Mutating a minibinder against a sugar phosphate nucleotidyltransferase

The target was a sugar phosphate nucleotidyltransferase from Methylopumilus.

Target sequence: MTNTAVILCGGKGERLKPYSISFPKSLMPVGEYCVLEIIIMQLAKNGFKNIILAVSHQAGIIKAFFGCGKKHGVKITYVLEKVPLGTIGPLKNIKSLPKYFLVMNGDVLTDLDFSDFFKGHVLSNSLMTVSTIKKSYQIDYGVIHSSSEIIKMFTEKPKITHDVSMGIYAMQKDSLKYIPKNKSFGFDSMINTLLKQNIKIYSKNHNGFWLDIGKPDDYLFISNQFHKYASKILKNE

Starting binder: MPNYTDEERQDVYDFWDDMEDAYEEVQDALDENPELEDDEEFMDEVKDKFTRLARRAERIFLRRQRRRRQ

This is the structural model for those sequences.
Amino acid sequence: MTNTAVILCGGKGERLKPYSISFPKSLMPVGEYCVLEIIIMQLAKNGFKNIILAVSHQAGIIKAFFGCGKKHGVKITYVLEKVPLGTIGPLKNIKSLPKYFLVMNGDVLTDLDFSDFFKGHVLSNSLMTVSTIKKSYQIDYGVIHSSSEIIKMFTEKPKITHDVSMGIYAMQKDSLKYIPKNKSFGFDSMINTLLKQNIKIYSKNHNGFWLDIGKPDDYLFISNQFHKYASKILKNE
Amino acid sequence: MPNYTDEERQDVYDFWDDMEDAYEEVQDALDENPELEDDEEFMDEVKDKFTRLARRAERIFLRRQRRRRQ
């Protein structure tokens, strides 16, 4: 018995120009591999041997590199998004999804234990479980809070910490009924829709690393140091 | 995480543009002639193209790493 993972390799909707283009950053080189290749190897080692690649353009190049997945010991099925439906909208068109499955962005690198994350989702019988990681940001200015034009508080270069989505989710097939047809629908919309229905959405905090390859600083970081993180990413023990 | 310069970030953006240009060139060829997906010679050329891009990325980013260590 094998698990199913959906990898989102399509372009996103509206992006900031000129830094964001719908090219699948999943093909960016990292060490001797590309991002998508690393993700597929991680998923295969974690028992996810049914892989669904959601792509926004014709799948030609990706199919040429990955084919049916035999080289990596997996089965790859391709789903072409002809009209932008948001990050989660394309899932509604996948008829082969099992009761529980993984969904992830194709441009993230992490040492998350996908098997453990998925097991927790299945045990909780949650409709949706979100992987999270703590991120801290510094505002590079003095921050002033005023009320009625009177300064009430000043903080020099404050640090803000939040739990952010890692772009890796576990879902039940039944959650897909909340996706509207013919409308762009992302994970943010899904989460808000489920919350409005008073449906519990679980989170699992990851205490490791997570890199968004769509950010240049993260790409610079991993491009120089992949060998340091290879055992964490690929888990070769 | 190191503090990267605007020049270092621009190198990433420039490389991403080159990757996108290479991707679109190949995708345009496949759109015009879909059977090229099964053409071994064409696909070897595609893989070589991306392999050369990967080697260039290594030179760019390793060169910057050595400068930072000085």
């Amino acid at each position: 018995m094998t698990n199913t993972a959906v990898i989102l390799c399509g372009g996103k909707g509206e992006r900031l120009k000129p830094y964001s283009i719908s090219f699948p950053k999943s093909l960016m080189p990292v060490g001797e591999y590309c991002v998508l290749e690393i993700i597929i190897m991680q998923l295969a080692k974690n028992g996810f041997k049914n892989i669904i690649l959601a792509v926004s353009h014709q799948a030609g190049i990706i199919k040429a590199f990955f084919g049916c997945g035999k080289k990596h010991g997996v089965k790859i099925t391709y789903v072409l998004e002809k009209v932008p439906l948001g990050t989660i909208g394309p899932l509604k068109n996948i008829k082969s999804l099992p009761k529980y499955f993984l969904v992830m962005n194709g441009d993230v690198l992490t040492d998350l234990d996908f098997s453990d994350f998925f097991k927790g989702h299945v045990l909780s019988n949650s409709l949706m479980t979100v992987s999270t990681i703590k991120k801290s940001y510094q505002i590079d200015y003095g921050v002033i809070h005023s009320s009625s034009e009177i300064i009430k508080m000043f903080t020099e270069k404050p640090k803000i910490t939040h739990d952010v989505s890692m772009g890796i989710y576990a879902m039940q097939k039944d959650s897909l009924k909340y996706i509207p047809k013919n409308k762009s629908f992302g994970f943010d919309s899904m989460i808000n829709t489920l919350l409005k229905q008073n449906i519990k959405i679980y989170s699992k905090n990851h205490n490791g690393f997570w890199l968004d390859i769509g950010k240049p600083d993260d790409y610079l970081f991993i491009s120089n140091q992949f060998h340091k993180y290879a055992s964490k990413i690929l888990k070769n023990e | 995480m190191p503090n990267y310069t605007d020049e270092e970030r621009q190198d990433v953006y420039d490389f991403w543009d080159d990757m996108e240009d290479a991707y679109e060139e190949v995708q345009d060829a496949l759109d015009e002639n879909p059977e090229l997906e099964d053409d071994e010679e064409f696909m070897d050329e595609v893989k070589d193209k991306f392999t050369r891009l990967a080697r260039r990325a290594e030179r760019i980013f390793l060169r910057r790493q050595r400068r930072r260590r000085q």

Every structure and binding outcome here came from a computer prediction, and none was measured experimentally.

1. E24Q with E58R was predicted to be helpful compared with the starting binder. Neither glutamate had held a steady contact. Gln24, in the binder's first helix, hydrogen-bonded to target Ser22, while Arg58, in the third, grazed target Gly31 and Glu32. Binder Glu20 also gained hydrogen bonds to the target backbone. Both mutations were kept, and this design became the reference, the best so far, on which new variants were built.

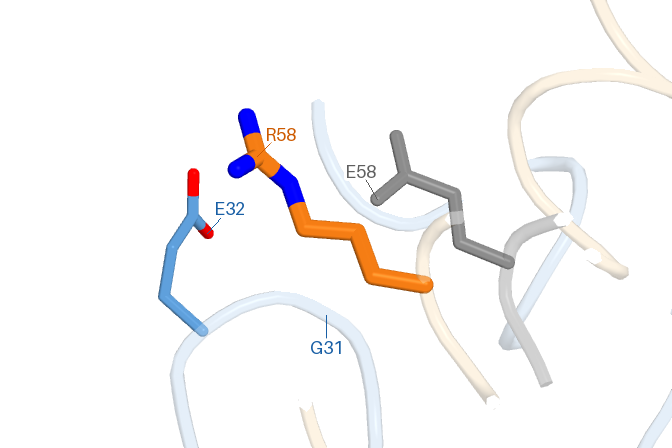
E58R beside target Gly31 and Glu32, with the old side chain gray, the new one orange and target residues blue. Dashes in these pictures mark polar contacts in a single prediction; the text goes by what most predictions agree on, which may be fewer bonds.

2. Y4W plus R58Y was far inferior by the score. In the binder's opening loop, Tyr4 had touched target Asp217 and Leu220 and hydrogen-bonded to the backbone of Phe221. Tryptophan, bulkier and lacking the hydroxyl, kept only Leu220, and Tyr58 found no lasting partner. The binder shifted, pulling its Met1 and Pro2 off Phe221.

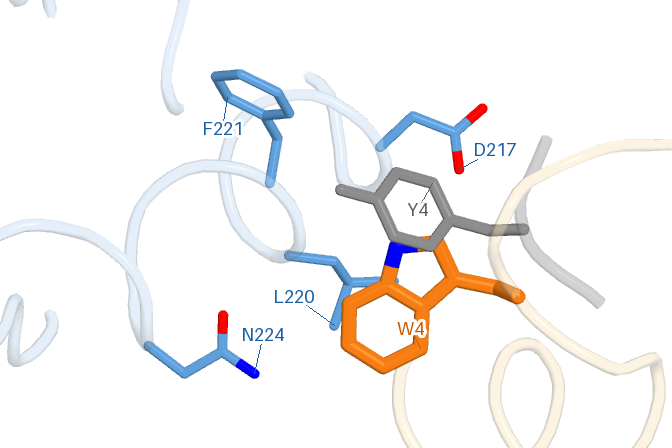
Y4W near target Asp217, Leu220, Phe221 and Asn224.

3. Pairing Y23K with F50Y was predicted to be very damaging. The ring of binder Tyr23 had rested against target Ser22, Phe23, Pro24 and Ile61, and lysine held none of them. Tyr50 kept its predecessor's contact with target Phe65 and added Phe23, but the pose moved. A flexible, charged chain probably suited this largely nonpolar patch poorly, although the mutations were not separated.

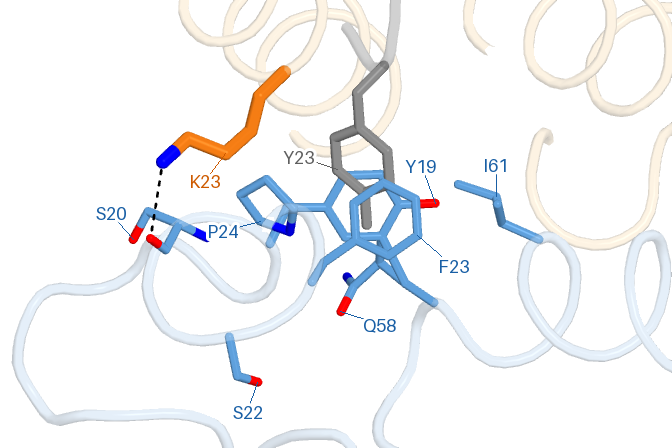
Y23K with target Ser22, Phe23, Pro24 and Ile61.

4. The variant carrying Y13E and L30F was predicted to be very harmful. Binder Tyr13 had lain against target Tyr19 and Pro216, rings that offer good surfaces for an aromatic side chain, and glutamate lost both. Phe30 reached target Gly60 where leucine had made no stable contact, but the binder's opening loop lost contacts with target Asp217 and Phe221.

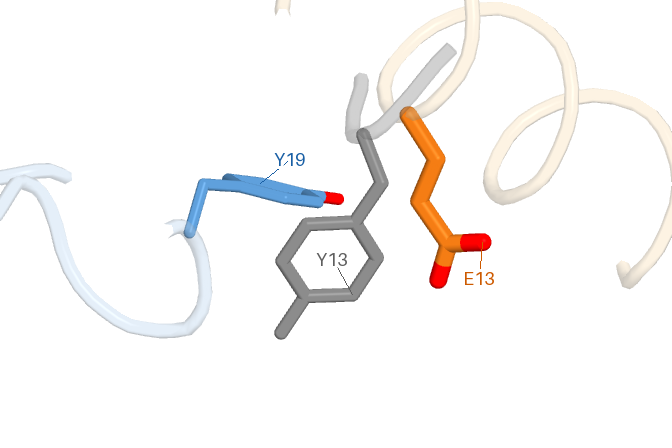
Y13E near target Tyr19, with the old binder laid onto the new pose.

5. E20R and F50L together were inferior by the score. Binder Glu20 had accepted hydrogen bonds from target Ser22 and the backbone of Ser22 and Phe23. Arginine, a donor, simply leaned on Phe23. Meanwhile, Leu50 only skimmed target Pro29 and Phe65, where phenylalanine had sat firmly against Phe65. The pose shifted, and either loss could have mattered.

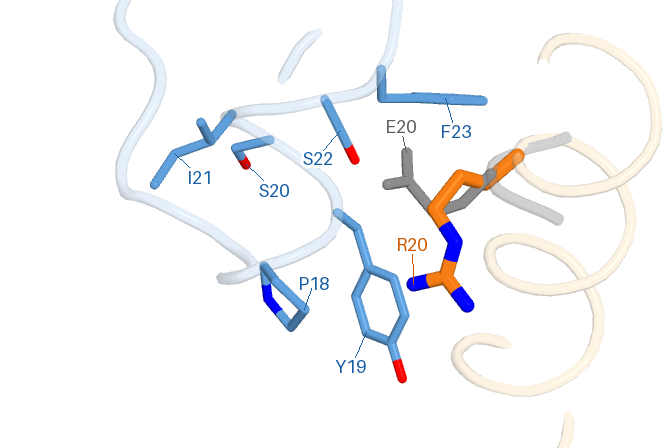
E20R beside target Ile21, Ser22 and Phe23.

6. E20D with L30M was predicted to be harmless, with no clear gain. The shorter Asp20 still hydrogen-bonded to target Ser22 and the Phe23 backbone, suggesting that either acid could serve this loop. Met30 picked up target Ile61, but the reference stayed as it was.

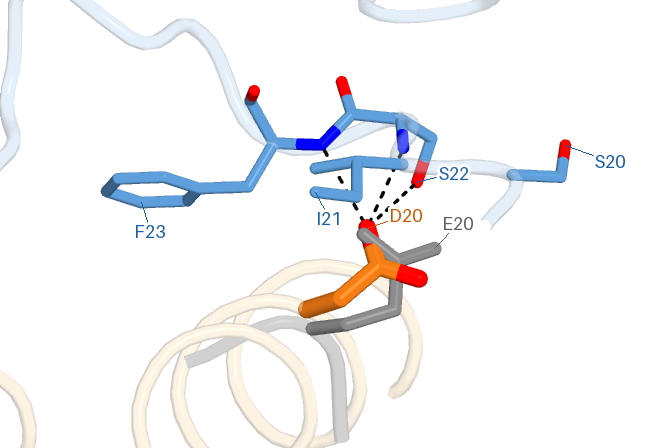
E20D against target Ser20, Ile21, Ser22 and Phe23.

7. Combined with E37A, E20D was predicted to be advantageous. Asp20 retained glutamate's hydrogen bonds to the backbone of target Ser22 and Phe23. In the binder's second helix, Ala37 gave up a hydrogen bond to the target Gly60 backbone and settled against Ala64. The binder repositioned, leaving target Phe221 while its Phe15 gained Met28 and Tyr219. The small alanine may have allowed this fit, though it was never tried alone. This variant became the reference.

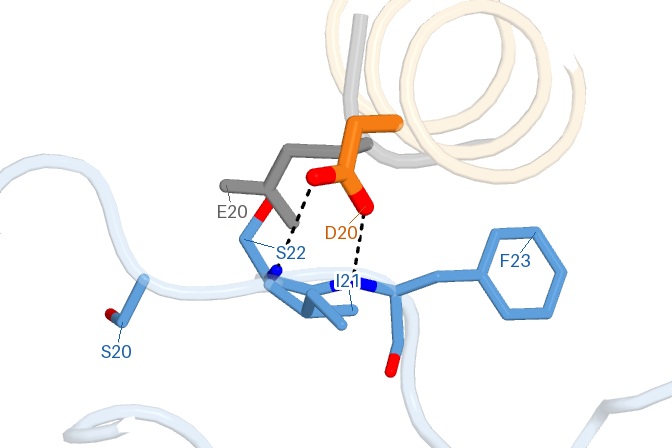
E20D next to the target loop from Ser20 to Phe23.

8. M43V and V46A were predicted to be tolerated, leaving the standing about the same. In the binder's third helix, Val43 still met target Ala64 and Phe65, and Ala46 still met Phe65, so smaller nonpolar groups apparently sufficed. Binder Lys47 lost its polar links to target Glu32 and Glu37 without evident cost. Neither mutation was kept.

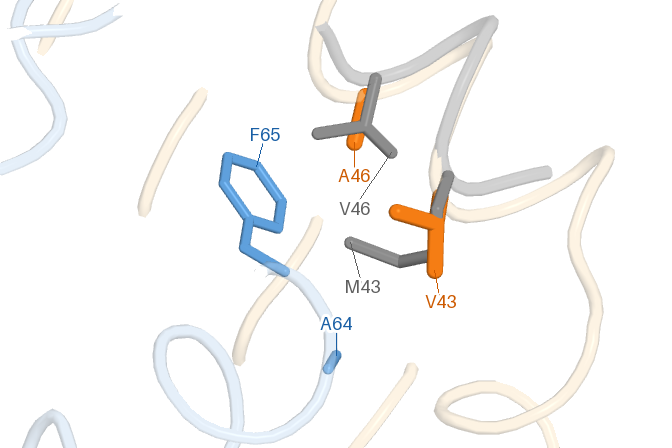
M43V and V46A facing target Ala64 and Phe65.

9. V46P plus K47L proved far inferior by the score. Pro46 lost valine's contact with target Phe65. Leu47 stayed on that ring but could not make lysine's salt bridge to target Glu37 or its hydrogen bond to the Glu32 backbone. Variant 8 had lost those links harmlessly, so helix distortion by proline was the likelier cause. Binder Phe50 also came off Phe65.

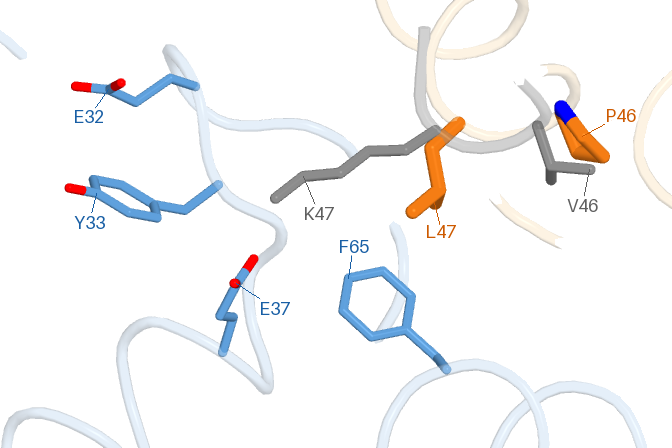
K47L and V46P near target Glu32, Glu37 and Phe65.

10. L30M with I60Q was predicted to be helpful. Leu30 had rested on target Ile61, whereas methionine only brushed Gly60, Ile61 and Ala64. Gln60 gave up isoleucine's contact with target Leu220. These lighter contacts did not explain the gain, although binder Met1 and Pro2 returned to target Phe221 and binder Arg9 gained Pro216. Both mutations passed into the new reference.

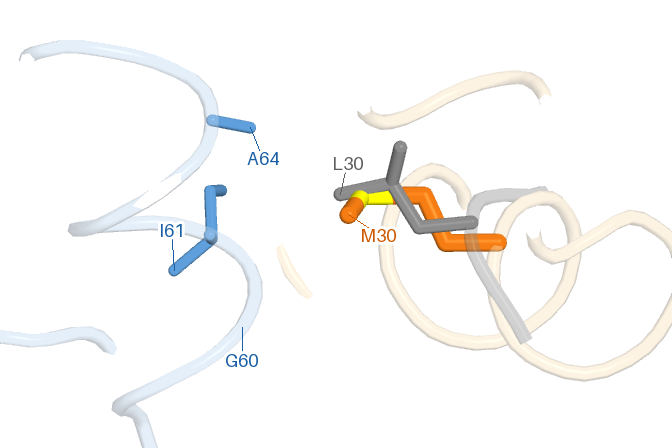
L30M beside target Gly60, Ile61 and Ala64.

11. Y13E together with W16F was predicted to be harmful. Glu13 again lost target Tyr19 and Pro216. The broad indole of binder Trp16 had spanned target Ile21, Met28, Gly214, Lys215 and Pro216, while the smaller phenyl ring reached only Met28. Reduced aromatic coverage was a plausible cause, with each mutation's share unknown.

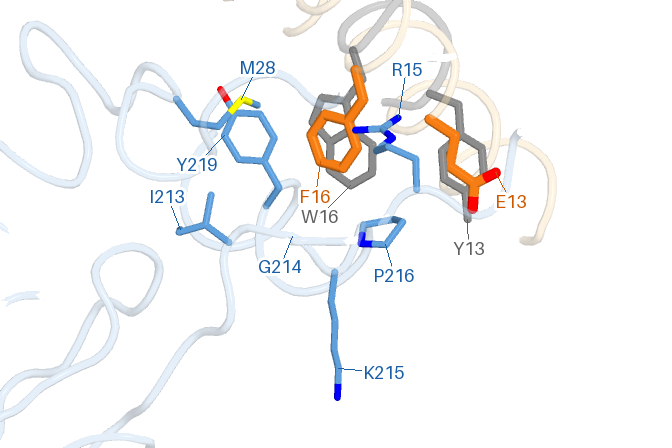
W16F and Y13E near target Met28, Gly214, Lys215 and Pro216.

12. D20E and T51D left the score essentially level and were not adopted. Glu20 reproduced aspartate's hydrogen bonds to target Ser22 and Phe23. Binder position 51 traded a glancing contact with target Gly31 for one with Pro29, consistent with a place at the margin of the interface.

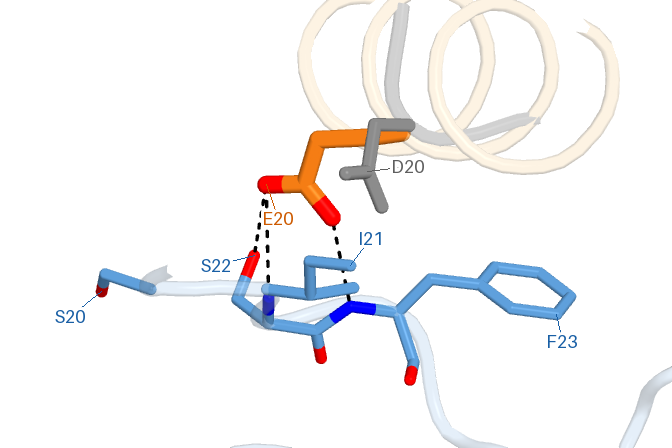
D20E alongside target Ile21, Ser22 and Phe23.

13. The pair E8D and D20S was predicted to be tolerated, without improving on the reference. Either acid at binder position 8 merely grazed target Leu220. Ser20 kept only a hydrogen bond to the target Ser22 backbone, which suggested that a small polar group was enough and a negative charge was optional.

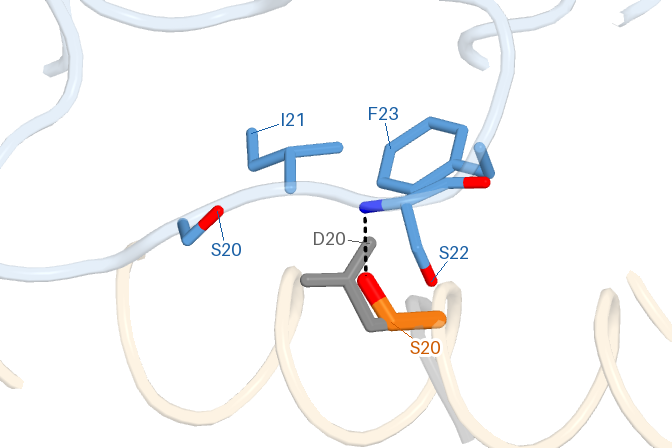
D20S near target Ser20, Ile21, Ser22 and Phe23.

14. D17E with K47A was predicted to be harmless but no better, so the reference stood. Glu17 reached target Tyr19, where aspartate had lacked a steady partner. Ala47 stayed against target Phe65 and gave up the salt bridge to target Glu37. That bridge appeared dispensable, as surface ion pairs often are.

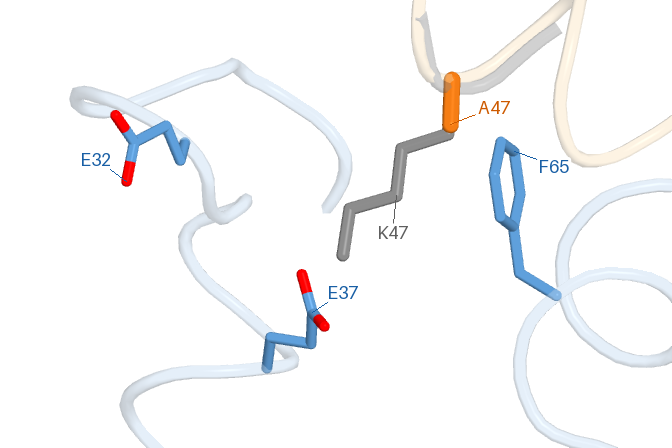
K47A with target Glu32, Glu37 and Phe65.

15. Introducing Y13I and F15Q was predicted to be severely damaging. Ile13 held target Tyr19 but lost Pro216. Binder Phe15 had nestled among target Met28, Pro29 and Tyr219, and glutamine replaced that nonpolar packing with a hydrogen bond to Tyr219, probably a poor exchange. Binder Phe61 also slipped from target Tyr219 and Ser223 to Asn224.

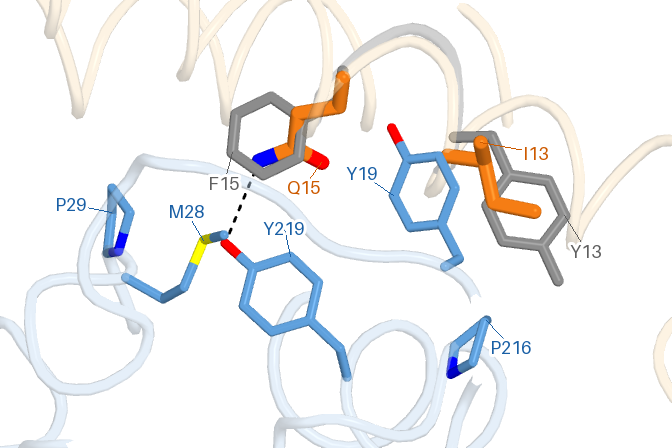
F15Q and Y13I among target Tyr19, Met28, Pro29, Pro216 and Tyr219.

16. D20E paired with T51S scored about the same as the reference and was set aside. Glu20 stayed against target Ile21 and Ser22, though it now hydrogen-bonded only to the Phe23 backbone. Ser51 lost threonine's faint touch on target Gly31. Both binder positions again seemed forgiving.

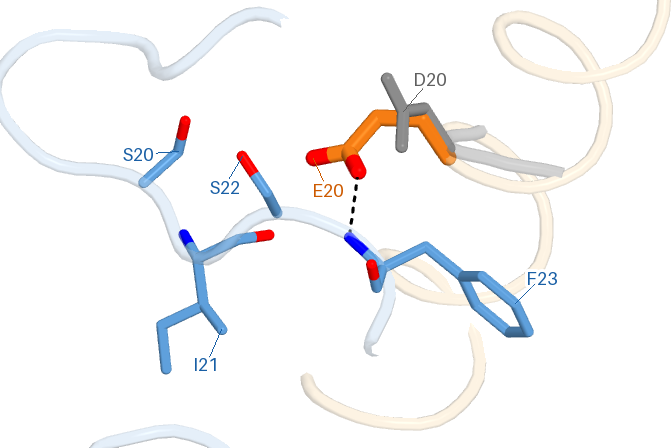
D20E by target Ile21, Ser22 and Phe23.

17. Y23F and K47A were predicted to be tolerated, with no advantage to carry forward. The binder's new phenylalanine covered target Ser22, Phe23, Pro24 and Ile61 just as tyrosine had, implying that the ring mattered more than the hydroxyl. Ala47 again kept target Phe65 and shed the salt bridge.

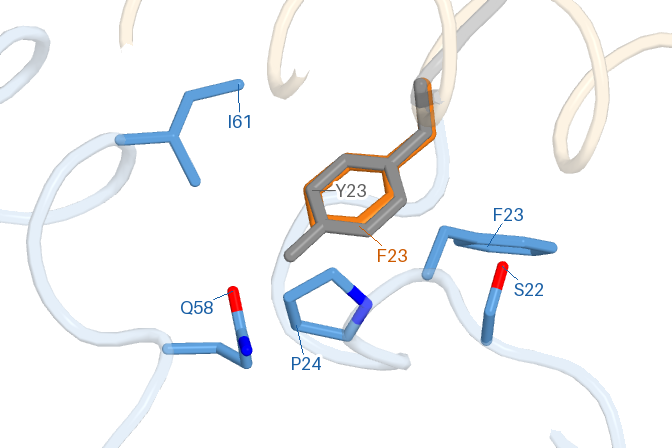
Y23F against target Ser22, Phe23, Pro24 and Ile61.

18. E8R with V12H was far inferior by the score. Arg8 formed a salt bridge with target Asp217, where glutamate had only brushed Leu220. However, binder Val12 had fitted among target Pro216, Tyr219 and Leu220, and the larger, more polar histidine kept only Pro216. The pose shifted and the opening loop left Phe221. Poor fit at position 12 was a likely cause, though Arg8 could also have pulled the binder aside.

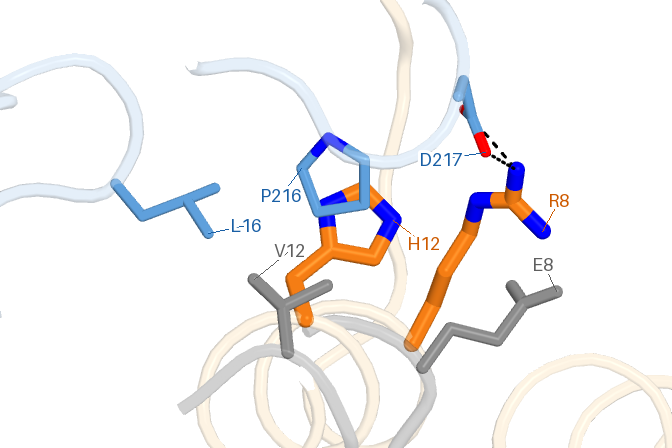
V12H and E8R near target Pro216 and Asp217, with the old binder laid onto the new pose.

The best design overall was variant 10, which was far superior to the start by the score and had a confidently predicted interface. It carried E20D, E24Q, L30M, E37A, E58R and I60Q.

Final binder: MPNYTDEERQDVYDFWDDMDDAYQEVQDAMDENPELADDEEFMDEVKDKFTRLARRARRQFLRRQRRRRQ

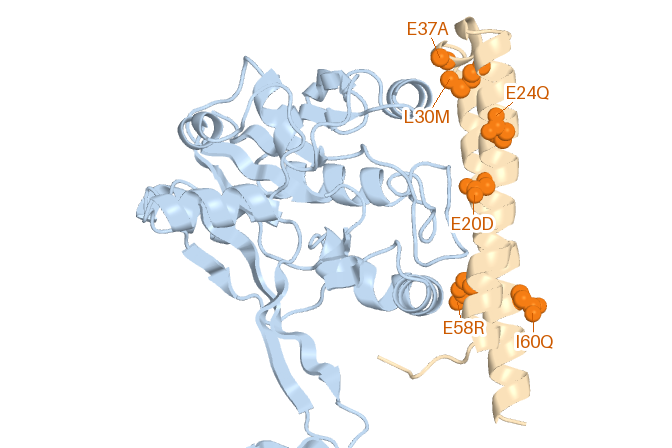
The final complex, with the target pale blue, the binder pale orange and side chains that differ from the start as orange spheres.

For this target, the predictions favored a largely nonpolar face on the binder's first helix: compact Val12 against target Pro216, Tyr219 and Leu220; aromatic Tyr13 on Tyr19 and Pro216; Phe15 on Met28, Pro29 and Tyr219; broad Trp16 reaching from Met28 to Pro216; and tyrosine or phenylalanine at position 23 over Phe23, Pro24 and Ile61. Binder position 20 suited a hydrogen-bond acceptor facing the target's Ser22 loop, whether aspartate, glutamate or serine.

Around that core, the favored design placed binder Tyr4 and Arg9 at target Asp217, Phe50 on target Ile61 and Phe65, and Phe61 on target Tyr219, Leu220 and Ser223. Its Arg58 hydrogen-bonded to the target Ser223 backbone. Binder positions 43, 46, 47 and 51 accepted smaller side chains.

Because mutations came in pairs, individual effects remain inferences. With that caution, the predictions argued against shrinking the binder's interface rings or replacing them with polar chains, and against tryptophan at position 4, arginine at 20 or proline in the third helix. Variants that gained a salt bridge or hydrogen bond while losing nonpolar packing in the core were predicted to bind much less well.